# Nanobody mutants against a mycobacterial YCII-related domain-containing protein

Target sequence: MAEFVFAYRMPENYQMGETDVREAWQAWFAGMGEDLLDMGKPAAAAETVGRCGNATWLGGFSIIRANSAEKALEIARRCPGLASGGGVEVATLLDLR

Starting nanobody, numbered sequentially: QVQLVESGGGSVQAGGSLRLSCAASGTLFWIYYMGWFRQAPGKEREGVAALNNLTGTTYYADSVKGRFTVSLDNAKNTVYLQMNSLKPEDTALYYCAATSRNLRNRLNPDSYDYWGQGTQVTVSA

Here is the predicted structure of the unmutated complex.
Amino acid sequence: MAEFVFAYRMPENYQMGETDVREAWQAWFAGMGEDLLDMGKPAAAAETVGRCGNATWLGGFSIIRANSAEKALEIARRCPGLASGGGVEVATLLDLR
Amino acid sequence: QVQLVESGGGSVQAGGSLRLSCAASGTLFWIYYMGWFRQAPGKEREGVAALNNLTGTTYYADSVKGRFTVSLDNAKNTVYLQMNSLKPEDTALYYCAATSRNLRNRLNPDSYDYWGQGTQVTVSA
């Protein structure tokens, strides 16, 4: 099992707080079960330094575990943020021990 | 940011009941567990009850099982602790806490990130 960060990229017009959107996210989180290691934190007022692009903004993160990077991507492809015009950056977290 | 404010504490005779409330300001959307903790003078903070915000599953310390019930009202962003059959040893400062992390020990205070200021419960013989 490896650990992955999901970094959520939000579109410029993202509206937090709509009931349908929140229910979809809660269902997606619940579907991960024990593999959701940290729901993370929402973020706001995102700014960038350097080459980060400007089409989306960093809206939060979570930490999950999966058997492989391909399995992590499979989970990420079902993220409700994609239907809202956002994306998910998926990176393998390295064990430094 | 999540801010937690406890209320409902007070003094009661043994055998009585109290209902503690924990009002959360901000969003509970990114909260995995909510918990109730207590600390008597001169003692370490200990877990009392916890609730998985995604599944509704509840967890209790052995000392309170069958007497205390934790619940969540999502519409009010409020977690409750119903305390029945109170005993003098339940006397403590009661805290509400929350975390975004998946926990193996849901009653370990060191695992919780957000804390209220506490509400006093005093149970006289």

All structures and binding effects here are computed predictions, not laboratory measurements.

## Y114L

What does Y114L do in CDR3?

It is predicted to improve binding, and the mutant becomes the incumbent. Tyr114 only grazes the target's Lys41, and leucine makes no lasting contact, so the interface offers no clear explanation.

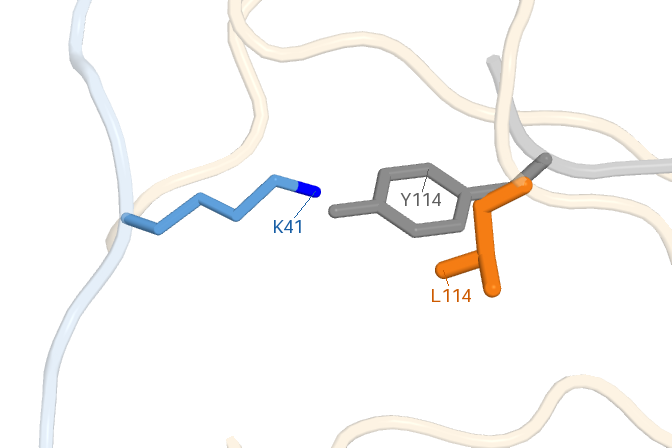
Y114L near the target's Lys41, with the old side chain gray, the new one orange and target residues blue. Only one of the repeated predictions is pictured each time, with dashes for its possible hydrogen bonds; only those that persist from model to model count as bonds in the text.

## I31S + L54M + N102G

What happens when I31S + L54M + N102G alters all three CDRs?

Binding is predicted to be severely impaired, and the incumbent stays. No reliable pose emerges. In the incumbent, Ile31 brushes the target's Met39, Leu54 rests against its Phe29, Ala30 and Met39, and Asn102 hydrogen-bonds to its Glu34 and Leu37 backbone. Any of the mutations could be responsible.

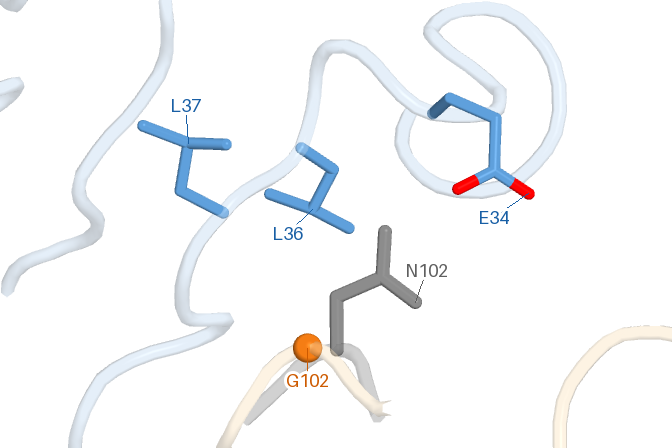
N102G, overlaid on the incumbent's pose, beside the target's Glu34, Leu36 and Leu37.

## L54E

How does L54E fare in CDR2?

This mutation alone is predicted to impair binding greatly, and it is dropped. The mutant has no convincing placement. Leu54 covers the target's nonpolar Phe29, Ala30 and Met39, where a carboxylate would probably shed water without finding a compensating partner.

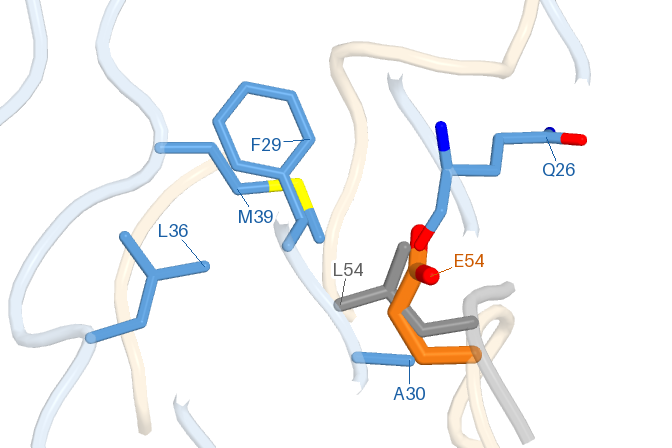
L54E beside the target's Phe29, Ala30 and Met39.

## L28N + F29L + S100D

What comes of L28N + F29L + S100D?

The trio is predicted to impair binding sharply and is discarded. Its pose is uncertain. Leu28 has no lasting contact, but the binder's Phe29 lies against the target's Met16, Arg22, Trp25, Gln26 and Phe29, a surface leucine may cover less well. Ser100 hydrogen-bonds to the target's Asp38, which could repel an aspartate.

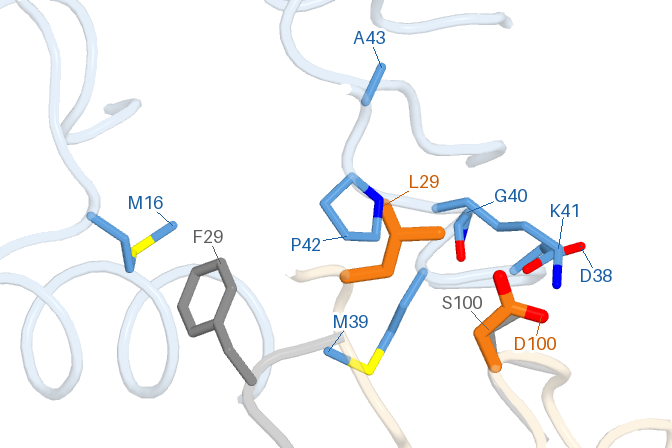
F29L + S100D, overlaid on the incumbent's pose, with the target's Met16, Asp38, Met39 and Gly40.

## Y32R + S100T + N102L

And Y32R + S100T + N102L?

Together they are predicted to improve binding, giving a new incumbent. Arg32 keeps tyrosine's packing and its hydrogen bond to the target's Gly33 backbone, adding one to the Leu36 backbone; arginine is well suited to donating to carbonyls. Thr100 retains the bonds to the target's Asp38 and Met39 but releases Gly40. Leu102 trades a hydrogen bond with the target's Glu34 for packing, while keeping the backbone pairing with Leu37.

Nearby, the binder's Phe29 gains a backbone bond to the target's Gln26 and loses touch with the target's Phe29. No single mutation can be credited.

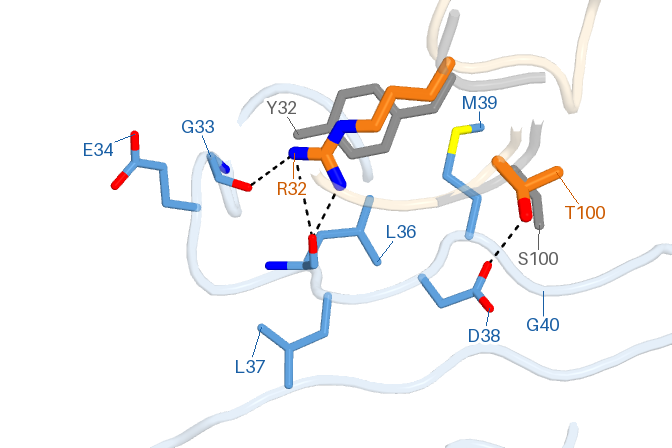
Y32R + S100T along the target's Gly33, Leu36, Asp38 and Met39.

## R32K + T100N + L102H

What if those positions change again, with R32K + T100N + L102H?

Predicted binding is heavily impaired, so the incumbent holds. No trustworthy pose is found. Lysine may not bridge the target's Gly33 and Leu36 backbones as arginine does, asparagine removes the hydroxyl near its Asp38, and histidine puts a polar ring by its Leu37. These effects cannot be separated.

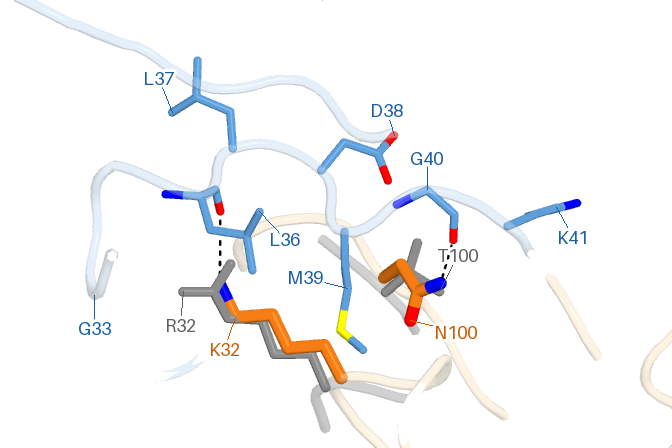
R32K + T100N near the target's Gly33, Leu36 and Asp38.

## T99V + R101K + S111D

How does CDR3 respond to T99V + R101K + S111D?

This mutant is predicted to improve binding and takes over as incumbent. Lys101 lies against the target's Asp38 as arginine did, keeping a positive charge near the acid. Positions 99 and 111 make no persistent target contact before or after, leaving the gain unexplained.

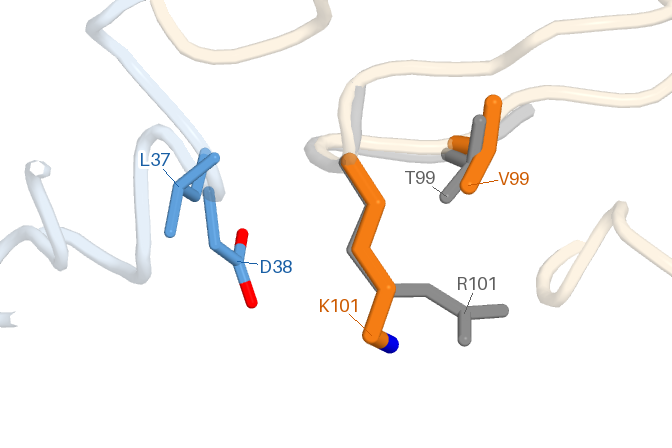
R101K + T99V with the target's Leu37 and Asp38.

## F29G + I31L + R32L

What does F29G + I31L + R32L do in CDR1?

It is predicted to impair binding badly and is set aside. Gly29 loses the ring's broad packing, merely skimming the target's Gln26 and Met39. Leu31 still brushes Met39, and Leu32 packs there but lacks arginine's hydrogen-bonding group. The binder's unchanged Trp30 also loses packing against the target's Trp25 and bonds to its Met39 and Gly40 backbones, suggesting that the loop's residues support one another.

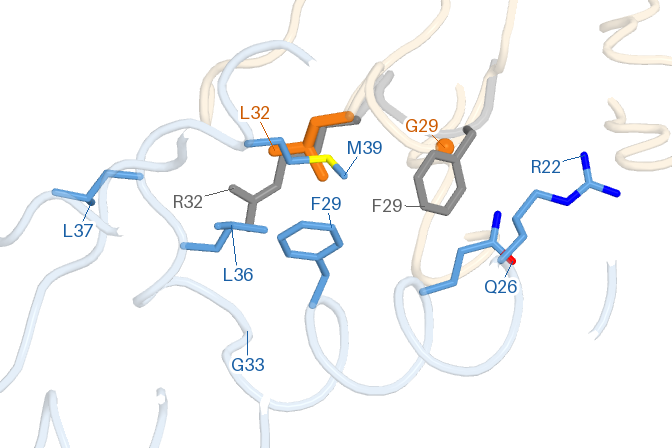
F29G + R32L facing the target's Gln26, Gly33, Leu36 and Met39.

## F29W + R32K + T100I

Where does F29W + R32K + T100I lead?

A large impairment of binding is predicted, and the incumbent remains. The mutant cannot be placed with confidence. Tryptophan may crowd the target surface around Arg22 and Trp25, lysine again replaces arginine's branched donor group, and isoleucine lacks threonine's hydroxyl for the target's Asp38.

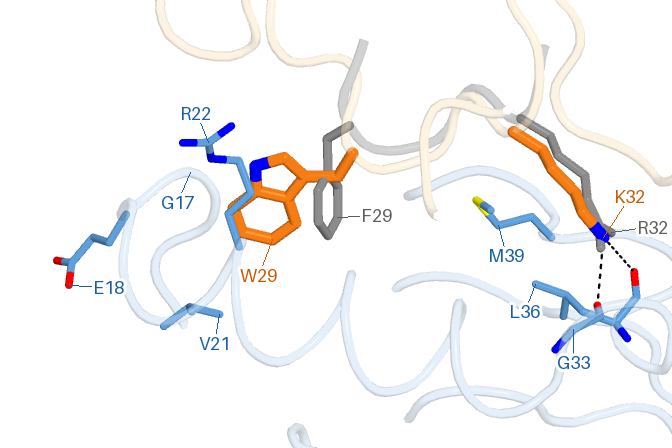
F29W + R32K with the target's Arg22, Gly33, Leu36 and Met39.

## F29W + K101G + L102M

How about F29W + K101G + L102M?

This set is also predicted to impair binding severely and is not kept. Again there is no dependable pose. The recurring Trp29 is a suspect, but glycine also removes the side chain against the target's Asp38, and methionine alters the packing by its Glu34 and Leu37.

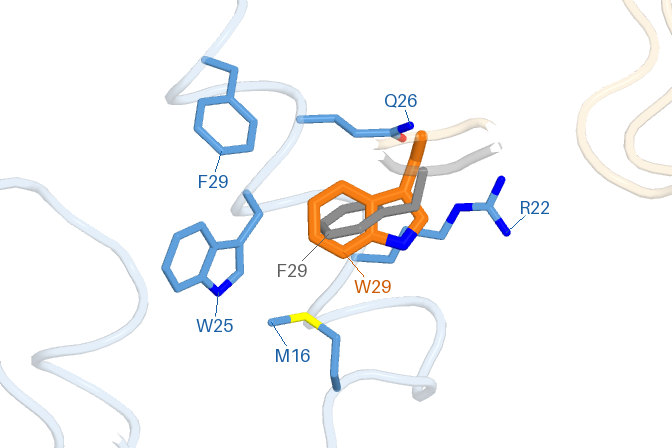
F29W beside the target's Met16, Arg22, Trp25 and Gln26.

## T27S + F29Q + T100N

What is the effect of T27S + F29Q + T100N?

The mutant is predicted to impair binding and is passed over. Ser27, like threonine, just reaches the target's Arg22. Gln29 keeps Arg22 and the backbone bond to Gln26 but stops packing against the target's Met16, Trp25 and Gln26, plausibly for want of a ring. Asn100 exchanges the target's Asp38 for a bond to its Gly40 backbone.

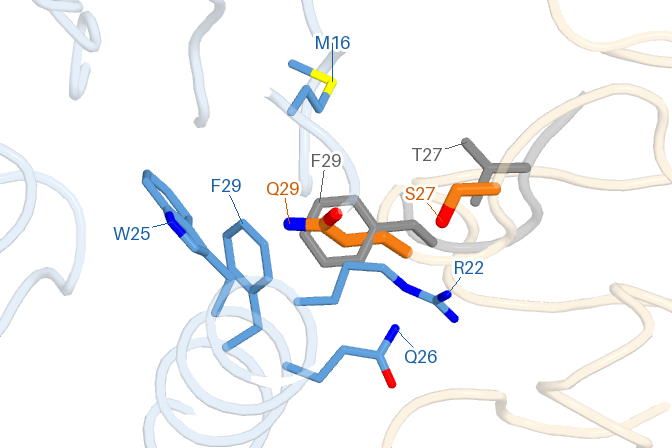
F29Q + T27S near the target's Met16, Arg22, Trp25 and Gln26.

## I31V + R32L + K101L

What follows from I31V + R32L + K101L?

Binding is predicted to be greatly impaired, leaving the incumbent in place. No credible pose results. Valine shortens the side chain near the target's Met39, Leu101 removes the charge beside its Asp38, and Leu32 cannot reproduce arginine's hydrogen bonds. That last loss may matter, though it is not isolated.

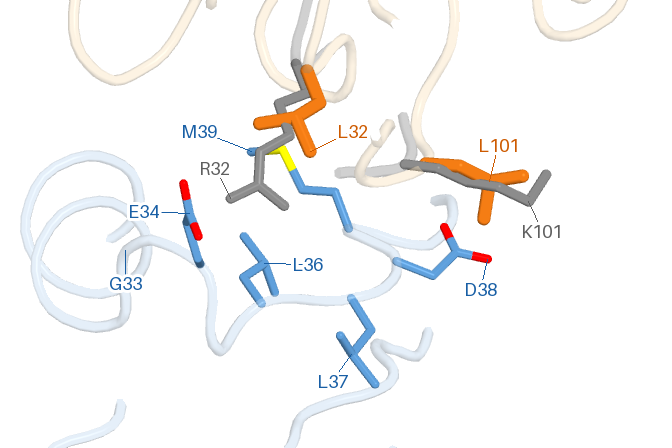
R32L + K101L along the target's Gly33, Leu36 and Asp38.

## I31G

What does I31G do by itself?

It is predicted to impair binding strongly and is dropped. Both residues only graze the target's Met39, yet the pose shifts, and the binder's Phe29 loses the target's Arg22 and Gln26. Ile31 probably helps shape CDR1, which flexible glycine may do poorly.

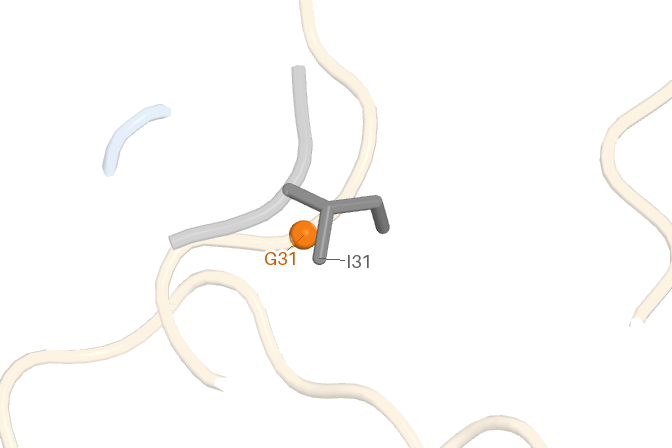
I31G, with no target residue close enough to be drawn.

## I31F + T100R + L102S

How does I31F + T100R + L102S turn out?

Predicted binding is sharply impaired, so the incumbent stands. The pose is unresolved. Phenylalanine could reshape CDR1, arginine may be too long for threonine's place by the target's Asp38 and Met39, and serine offers little surface to its Leu37.

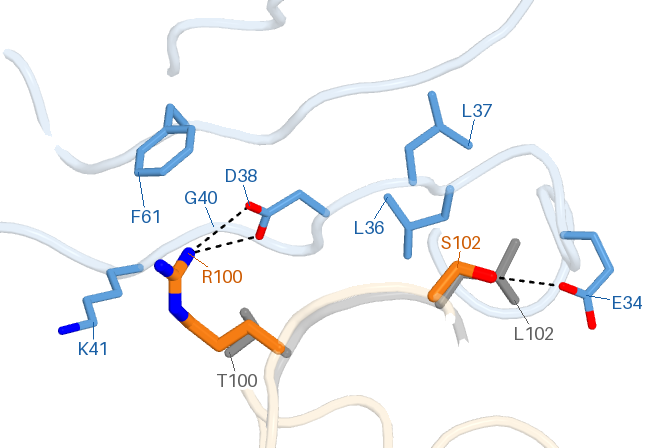
T100R + L102S near the target's Glu34, Leu37 and Asp38.

## I31W + N53R + K101Y

What about I31W + N53R + K101Y?

These mutations are predicted to impair binding and are not retained. Trp31 still only brushes the target's Met39, and Tyr101 rests on its Asp38. Position 53 goes from grazing the target's Gln26 to a backbone hydrogen bond with it. However, the binder's Phe29 loses its own Gln26 bond and Arg32 stops packing against the target's Leu36, which may outweigh that gain.

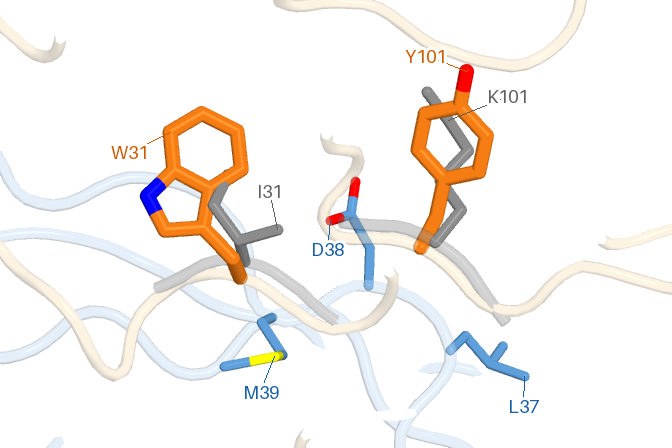
K101Y + I31W beside the target's Leu37, Asp38 and Met39.

## R32Y + T100N + K101L

What does R32Y + T100N + K101L change?

Predicted binding is essentially unchanged, and the incumbent is kept. Tyr32 reproduces arginine's contacts, including bonds to the target's Gly33 and Leu36 backbones. Asn100 again swaps the target's Asp38 for Gly40, Leu101 packs against Asp38, and the binder's Phe29 loses its Gln26 bond. Positive charge at 32 and 101 therefore appears dispensable in this combination.

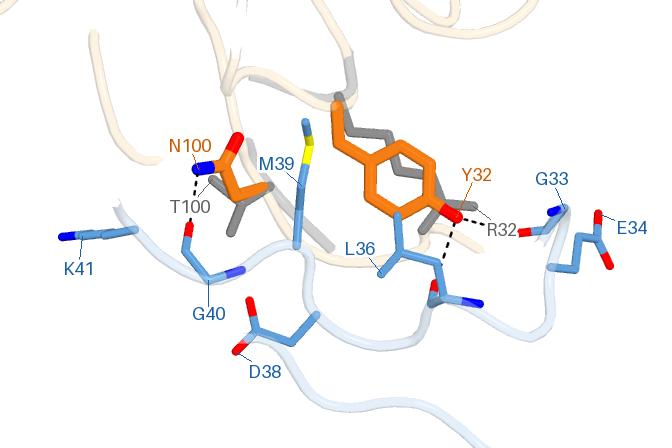
R32Y + T100N along the target's Gly33, Leu36, Asp38 and Gly40.

## The resulting design

Which mutant comes out best?

The one carrying Y32R + T99V + S100T + R101K + N102L + S111D + Y114L is predicted to improve binding greatly over the start, with moderate confidence in its modelled interface.

Final sequence: QVQLVESGGGSVQAGGSLRLSCAASGTLFWIRYMGWFRQAPGKEREGVAALNNLTGTTYYADSVKGRFTVSLDNAKNTVYLQMNSLKPEDTALYYCAAVTKLLRNRLNPDDYDLWGQGTQVTVSA

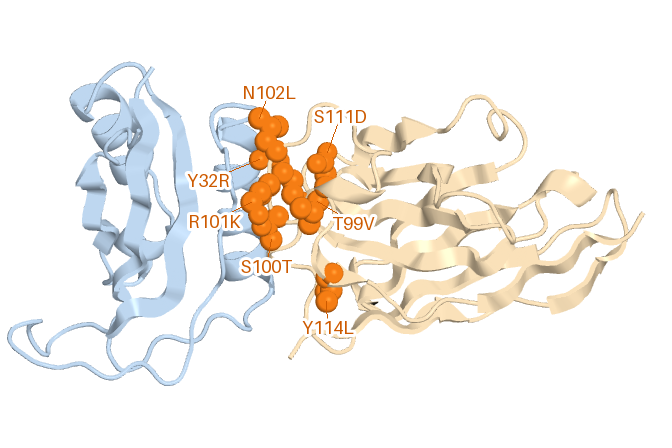
The final complex, with the target pale blue, the binder pale orange and side chains that differ from the start as orange spheres.

## What does this target want from a binder?

The predictions favor aromatic and nonpolar packing from CDR1 and CDR2. The binder's Phe29 covers the target's Met16, Arg22, Trp25 and Gln26. Trp30, never mutated, spans the target's Tyr8, Trp25, Phe29 and Met39 through Pro42, while Leu54 covers its Phe29, Ala30 and Met39. Ile31 seems to support CDR1.

They also favor hydrogen bonds to the target's backbone. Arginine or tyrosine at binder position 32 reaches Gly33 and Leu36, while positions 100 and 102 pair with Met39 and Leu37. A compact polar residue suits 100, lysine or arginine suits 101, though leucine is tolerated in one combination, and leucine or asparagine serves at 102.

The clearest things to avoid are glutamate at binder position 54 and glycine at 31. Replacing Phe29, or putting lysine or leucine at 32, also accompanies impaired predicted binding each time, though always alongside other mutations.